# Minibinder design against TagF

The target is the type VI secretion system-associated protein TagF from Rhodobacterales, possibly a single domain of it.

Target sequence: MSAVIYGKHPAFGDFLAHGLPHEVFVVLDRWLEEVLPVLKQGLGDEWEVAWRNAPVLRFWIGPEVLKAPLMGLFIASQDKVGRRYPLIFGLTGVVVPPPVHRAHDDAPYDALWRHVSEFRMPETGPRGAETLLAGFEVPEPAGAAWQAGQDTTLWAQRADGDLARLLADARAADAQQAQLARSHWWQGADATHEAGWLGAPGLPDADSLRWLITGRQRAAVPEQGAVHE

Starting binder: MTADERLERRLAREAQAIADIVEERARREARRAGRDARGPATRTAEPTVDEDGRRTLRVELRVAGRVYEIVVTEDDYKVRRVR

Predicted starting complex, target first:
Amino acid sequence: MSAVIYGKHPAFGDFLAHGLPHEVFVVLDRWLEEVLPVLKQGLGDEWEVAWRNAPVLRFWIGPEVLKAPLMGLFIASQDKVGRRYPLIFGLTGVVVPPPVHRAHDDAPYDALWRHVSEFRMPETGPRGAETLLAGFEVPEPAGAAWQAGQDTTLWAQRADGDLARLLADARAADAQQAQLARSHWWQGADATHEAGWLGAPGLPDADSLRWLITGRQRAAVPEQGAVHE
Amino acid sequence: MTADERLERRLAREAQAIADIVEERARREARRAGRDARGPATRTAEPTVDEDGRRTLRVELRVAGRVYEIVVTEDDYKVRRVR
């Protein structure tokens, strides 16, 4: 696994890009050029509050959406002058399964969050993505590396003749096949949002992003608007 | 078997697989929080149609003192904790 940065951060004046294959960069750029204007237009006067209060989303992008899985954080961010744009901080060479999988591991996401949330811009030195990555230790996978499609043959035969387990294995394998063709987005419950997961065909459209950012917001949000870090 | 019946079976299989994972995570969360993670979970499935006319399956999962809504179509899924 290796670190990836795409987008804007409030401590930086320039767009940040690191570790992305050109093909992945182009896909992300086109996606956000398409959906962010529609999302902003759809939210109208609520845009600023919705973006400011947006939860940090964890994501996993399947191999049929991108040639290799990409996982990480999607943060409702901005540049130094306040232009709203996401920050994607993640990992390529993914060896963990998607979130709707028994062997899914949240530890890489926790490591990404710990690093970005604790980041402090140094007083001097480089002002690019390498500065944001300084001191980040890429997590090592627990146990054997997971590979896309390795589970699809497990239900084909059981030596023990256990039909009930064979059918459960087949159900799990079939469901995993569908998940490889999706991107997955989620966050846990917090003071302002209920927990939620979304699996989209390809990358999320503007309606899906709106649901992820506002559609699970608790009805009794206080006057100050809950602000997440 | 018709195309609609095949779709319904696929939606049901996917919704149950997602519910299995959500249930496991809900119990783990409850244990970490010191809440009661034991006891049976319940699942109530309802076929519906979304705003675009797509066939959907909605599952309400009650587990470890929490309630989740799982909605599956041929294209996507959504899970939301409602309580």

All structures and binding changes here are computed predictions, not experimental observations.

## Step 1: p.Tyr77Lys

Binder Tyr77, on strand 4, lies against target Val100, Gln179, Arg182, His184, Trp197, Leu198 and Gly199. It hydrogen-bonds to His184 and pairs backbones with Gly199. Should p.Tyr77Lys be made, predicted recognition deteriorates sharply, and no reliable pose emerges. A flexible, charged chain probably cannot replace the broad aromatic ring. The parent, meaning the best design so far, remains the starting binder.

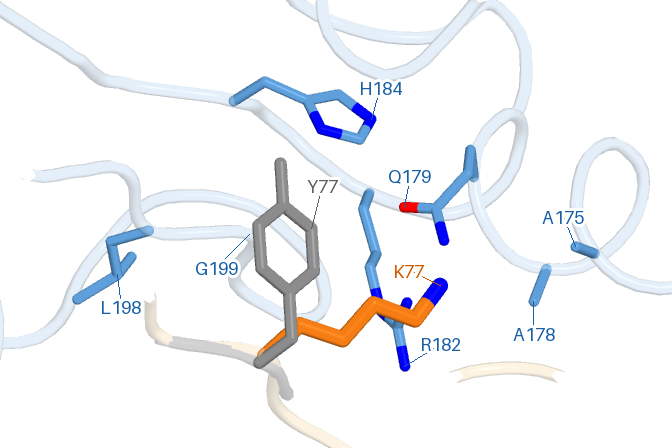
The p.Tyr77Lys variant overlaid on the parent's pose near Arg182, His184 and Gly199, with the old side chain gray, the new orange and target residues blue. Dashes in these pictures mark polar contacts in a single prediction; some don't hold up in repeat predictions, and the text doesn't count them.

## Step 2: p.Arg25Leu + p.Asp76Val + p.Lys78Arg

Binder Arg25, on helix 1, rests on target Pro99 and hydrogen-bonds to its backbone. Loop residue Asp76 grazes target Arg182 and Gly199 to Pro201, while Lys78, on strand 4, meets target Leu198 and Trp211. This variant is predicted to bind far less avidly than the parent. Its placement is uncertain, and no single swap can be blamed.

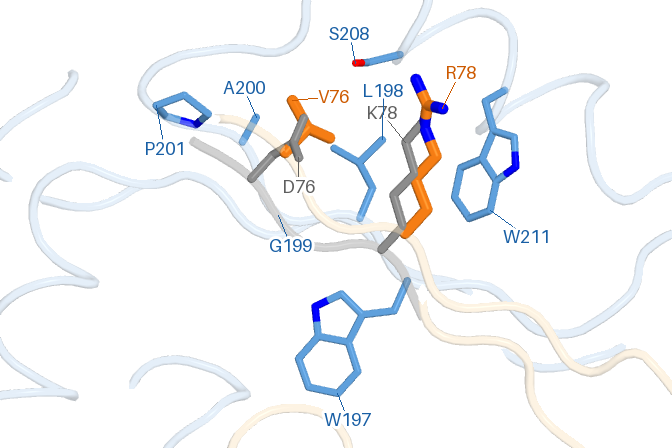
The p.Lys78Arg and p.Asp76Val swaps with target Leu198, Pro201 and Trp211.

## Step 3: p.Ile21Arg

Binder Ile21, on helix 1, nestles against the target loop of Val100, His101 and Arg102. With p.Ile21Arg, the binder is predicted to hold much more loosely and finds no dependable pose. A long, positive side chain may crowd the loop and repel Arg102.

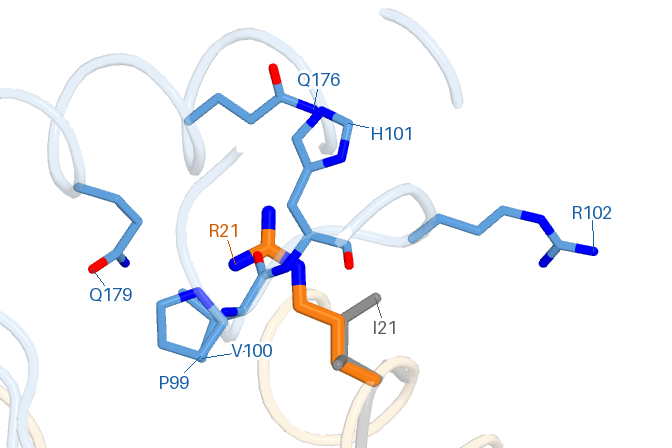
The p.Ile21Arg variant overlaid on the parent's pose beside target Val100, His101 and Arg102.

## Step 4: p.Ile21Leu

The same isoleucine, facing target Val100 to Arg102, now becomes its isomer. When evaluated, p.Ile21Leu badly hurts computed binding and leaves the pose unresolved. Leucine is similarly hydrophobic but branches farther from the backbone, so shape may matter here.

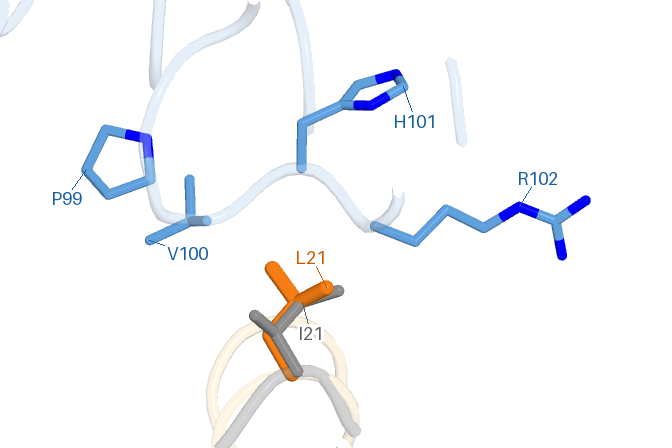
The p.Ile21Leu swap with target Pro99 to Arg102.

## Step 5: p.Arg81Glu

Binder Arg81, on strand 4, forms a salt bridge with target Glu194, lies against Ala195 and pairs with its backbone. The target's like-charged Arg218 is close. Predicted affinity for p.Arg81Glu stays about the same, and the parent is retained. Only the backbone hydrogen bond survives. With both charges nearby, the lost attraction and relieved repulsion may cancel.

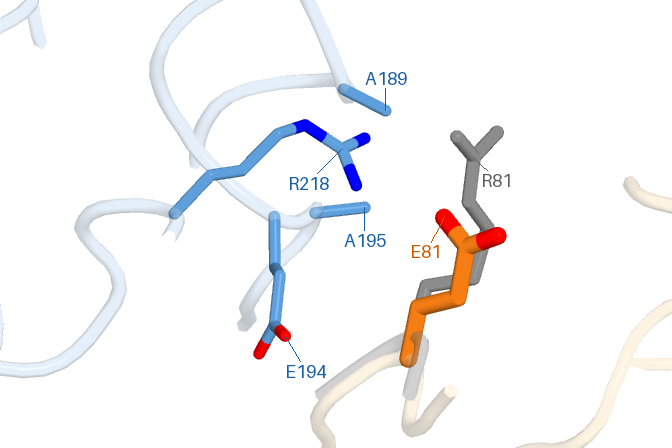
The p.Arg81Glu swap with target Glu194, Ala195 and Arg218.

## Step 6: p.Asp20Pro

Binder Asp20, on helix 1, makes a salt bridge with target Arg171. Should proline replace it, recognition is expected to deteriorate severely, with no trustworthy pose. Proline removes the charge and lacks the amide hydrogen a helix needs, and either could be responsible.

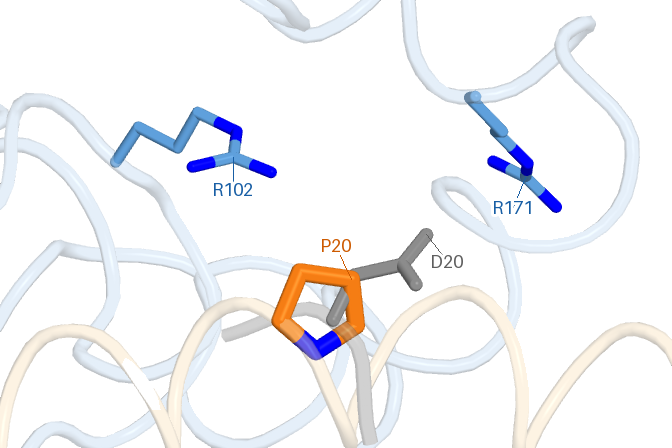
The p.Asp20Pro swap with target Arg102 and Arg171.

## Step 7: p.Ile18Val

Binder Ile18, on helix 1, only brushes target Gln179. The p.Ile18Val variant is expected to bind much less avidly than the parent, and it cannot be placed with confidence. So faint a contact does not explain so large a loss.

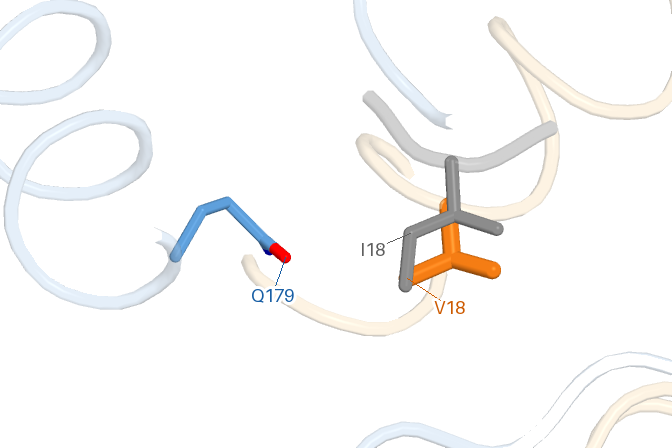
The p.Ile18Val swap with target Gln179.

## Step 8: p.Arg25Tyr + p.Glu74Asp + p.Tyr77Phe

Binder Arg25 holds target Pro99, loop residue Glu74 skims target Arg182, and Tyr77 hydrogen-bonds to target His184. With these swaps, the binder is predicted to hold more loosely.

Neither Tyr25 nor Asp74 makes a lasting contact. Phe77 keeps the backbone pairing and most of the packing, but loses the His184 hydrogen bond and contact with Val100 and Gln179. Binder Ile18, Ile21 and Val22 now meet target Trp197, while Ile21 leaves His101 and the salt bridges to target Asp174 and Arg171 break. Helix 1 seems to shift, though the responsible swap is not isolated.

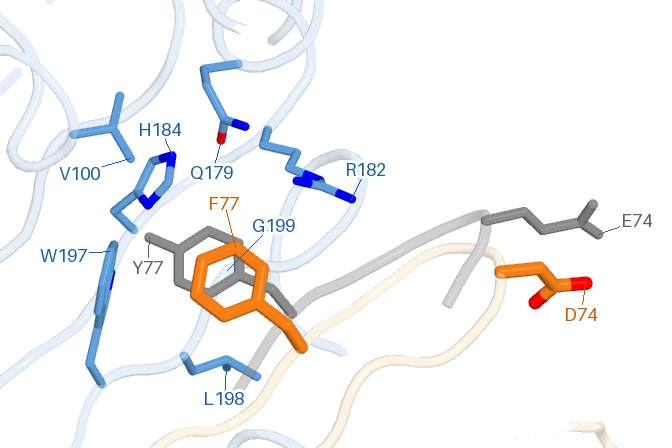
The p.Tyr77Phe and p.Glu74Asp swaps with target Arg182, His184 and Trp197.

## Step 9: p.Arg13Lys + p.Glu14Ile + p.Gln16Ile

On helix 1, binder Arg13 pairs with target Asp174, Glu14 bridges to target Arg182 and hydrogen-bonds to Gln179, and Gln16 leans on target Arg171. On evaluation, the combination greatly hurts modelled binding and yields no reliable pose. Isoleucine cannot reproduce Glu14's polar bonds, but the other swaps may also contribute.

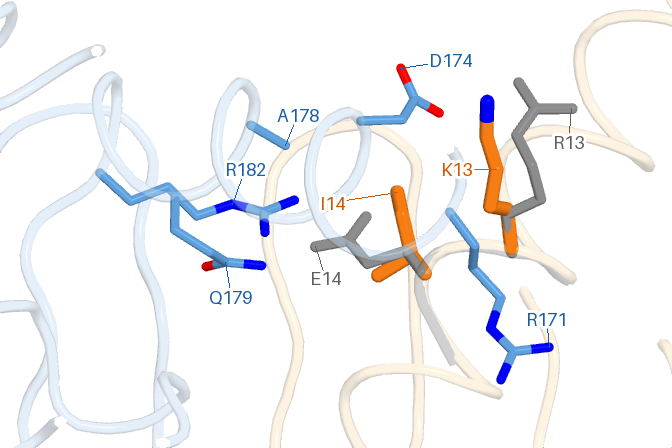
The p.Arg13Lys and p.Glu14Ile swaps overlaid on the parent's pose near target Asp174, Gln179 and Arg182.

## Step 10: p.Arg13Glu + p.Arg25Glu + p.Lys78Arg

Binder Arg13 engages target Asp174, Arg25 engages Pro99, and Lys78 lies across Leu198 and Trp211. Predicted affinity for this variant goes down steeply, and its pose is uncertain. Glu13 would face a like charge, one plausible cause among the three swaps.

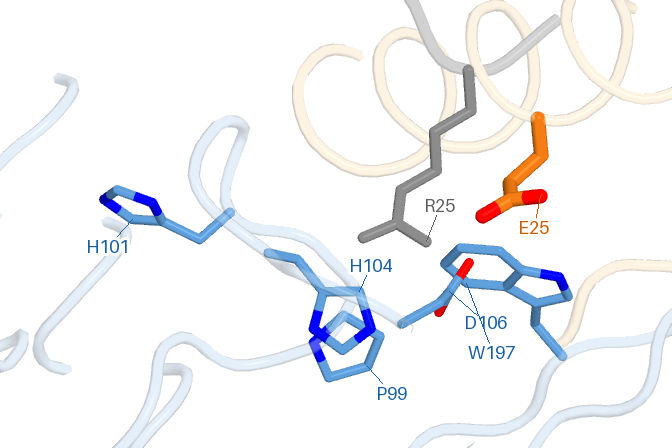
The p.Arg25Glu swap with target Pro99, His104 and Asp106.

## Step 11: p.Arg25Asp

Binder Arg25, which hydrogen-bonds to the backbone of target Pro99, now changes alone. Should p.Arg25Asp be made, predicted recognition deteriorates greatly, with no settled pose. Aspartate is short and cannot donate that bond. Every replacement tried here loses arginine's reach and positive charge, although only this one isolates the position.

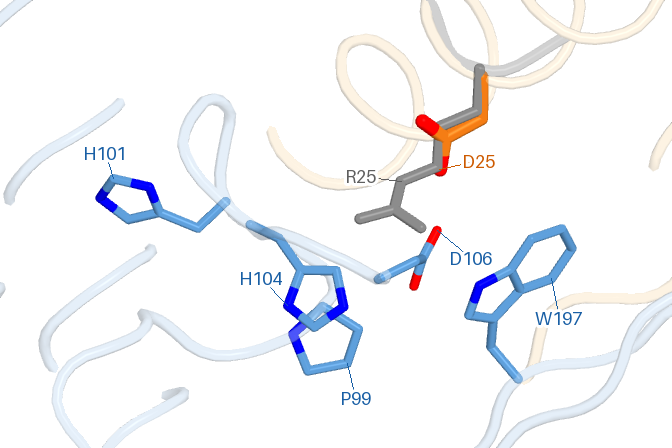
The p.Arg25Asp variant overlaid on the parent's pose near target Pro99, His104 and Asp106.

## Step 12: p.Glu14Lys + p.Thr73Pro + p.Asp75Glu

Binder Glu14 bonds to target Gln179 and Arg182. In the binder's loop, Thr73 grazes Arg182, while Asp75 makes a backbone hydrogen bond to it and rests on target Pro201. This variant is expected to bind far less avidly, and no convincing pose appears. Lys14 may repel Arg182, or proline may distort the loop.

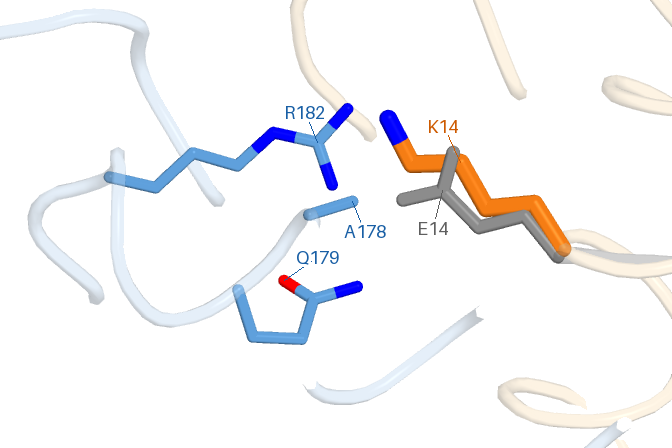
The p.Glu14Lys swap overlaid on the parent's pose near target Gln179 and Arg182.

## Step 13: p.Val79Lys

Binder Val79, on strand 4, pairs backbones with target Trp197 and sits against that residue. With p.Val79Lys, the binder is predicted to hold much more loosely, without a credible pose. Lysine probably suits this spot poorly because it adds charge and lacks the β-branching that favors strands.

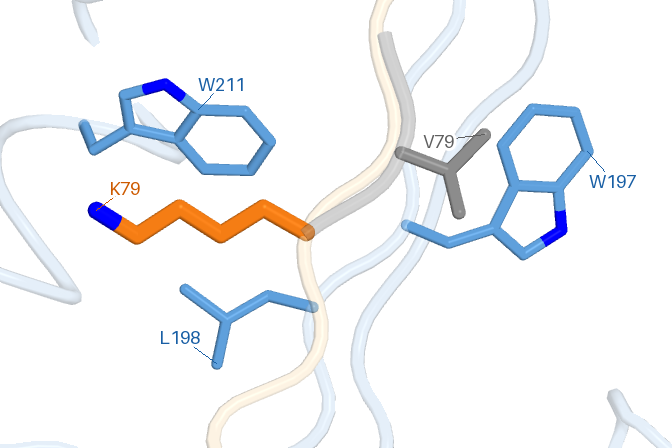
The p.Val79Lys variant overlaid on the parent's pose beside target Trp197, Leu198 and Trp211.

## Step 14: p.Val79Ile

The same valine against target Trp197 now gains a carbon. When evaluated, p.Val79Ile helps computed binding, and this variant becomes the parent. Ile79 keeps both the backbone bond and the packing. It remains β-branched, and its extra bulk may cover the tryptophan better.

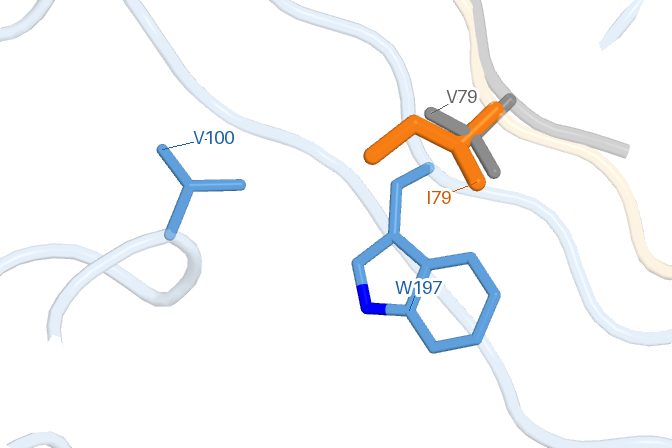
The p.Val79Ile swap with target Val100 and Trp197.

## Step 15: p.Ile21Ser

In the new parent, binder Ile21 still lies against target Val100, His101 and Arg102. Predicted affinity for p.Ile21Ser goes down, so the swap is dropped.

Ser21 touches Val100 and His101 and hydrogen-bonds to the His101 backbone. Binder Ile18 reaches target Val100 and Arg25 reaches Trp197, but Ala17 and Asp20 lose target Arg171, and Glu24 loses its bridge to Arg102. Together with the arginine and leucine results, this suggests that isoleucine's shape helps seat the helix.

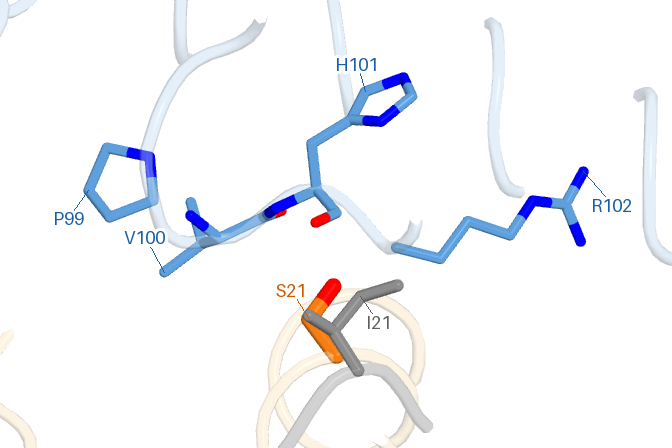
The p.Ile21Ser swap with target Val100, His101 and Arg102.

## Step 16: p.Ala17Glu + p.Arg66His + p.Asp76Tyr

Binder Ala17, on helix 1, touches target Arg171. Arg66, on strand 3, has no stable target contact, and Asp76 grazes target Arg182 and Gly199 to Pro201. Should these swaps be made, predicted recognition improves, and all three join Ile79 in the parent.

Glu17 bridges target Arg102 and Arg171 and lies against Ala172 and Ala175. Binder Asp20 also gains a bridge to Arg102, while Ile21 loses touch with it. His66 and Tyr76 stay peripheral. Charge pairing by Glu17 is the likeliest explanation, though it is never tested alone.

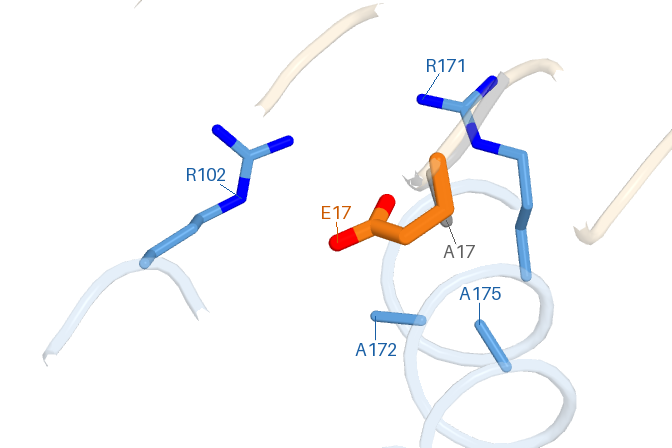
The p.Ala17Glu swap with target Arg102, Arg171, Ala172 and Ala175.

## Step 17: p.Glu24Pro

Binder Glu24, on helix 1, forms a salt bridge with target Arg102. The p.Glu24Pro variant is predicted to bind less avidly than the parent, which is kept. Pro24 makes no lasting contact, binder Asp20 loses both arginine bridges, and Glu17 leaves target Ala172. Proline probably disturbs the helix as well as removing a charge.

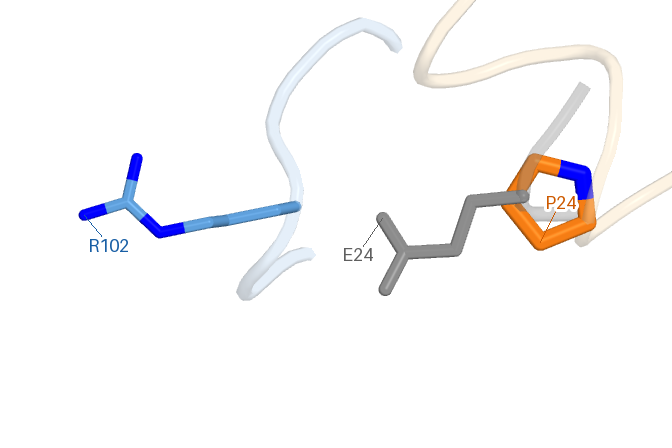
The p.Glu24Pro swap with target Arg102.

## The final design

The best design carries p.Ala17Glu + p.Arg66His + p.Asp76Tyr + p.Val79Ile. It is predicted to bind far better than the start, with a confidently modelled interface.

Final binder: MTADERLERRLAREAQEIADIVEERARREARRAGRDARGPATRTAEPTVDEDGRRTLRVELRVAGHVYEIVVTEDYYKIRRVR

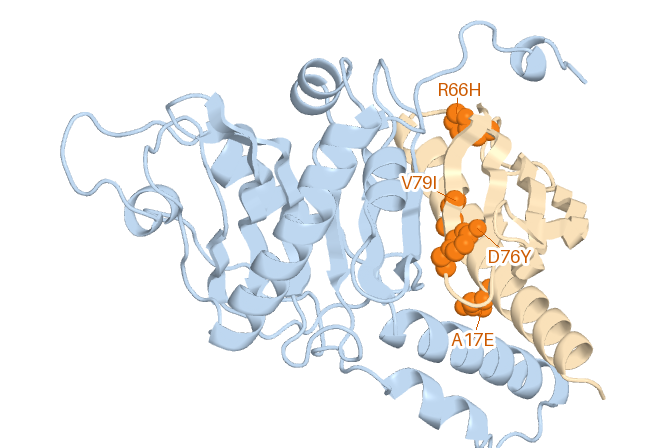
The final complex, with the target pale blue, the binder pale orange and side chains changed from the start as orange spheres.

## What TagF wants from a binder

The predictions favor a binder strand that pairs with the target backbone at Ala195, Trp197 and Gly199. Along it, they prefer tyrosine at position 77 and a β-branched hydrophobe at 79, with isoleucine ahead of valine. Position 81 tolerates either charge.

On helix 1, they favor acidic residues at 17, 20 and 24, facing target Arg102 and Arg171. They also favor isoleucine at 18 and 21, and arginine at 25, which finally rests on target His104. Binder Arg13 and Glu14 complement target Asp174 and Arg182, though they are only tested in combinations.

The predictions argue against proline within this helix, lysine at 77 or 79, aspartate at 25, and even conservative swaps of Ile18 or Ile21.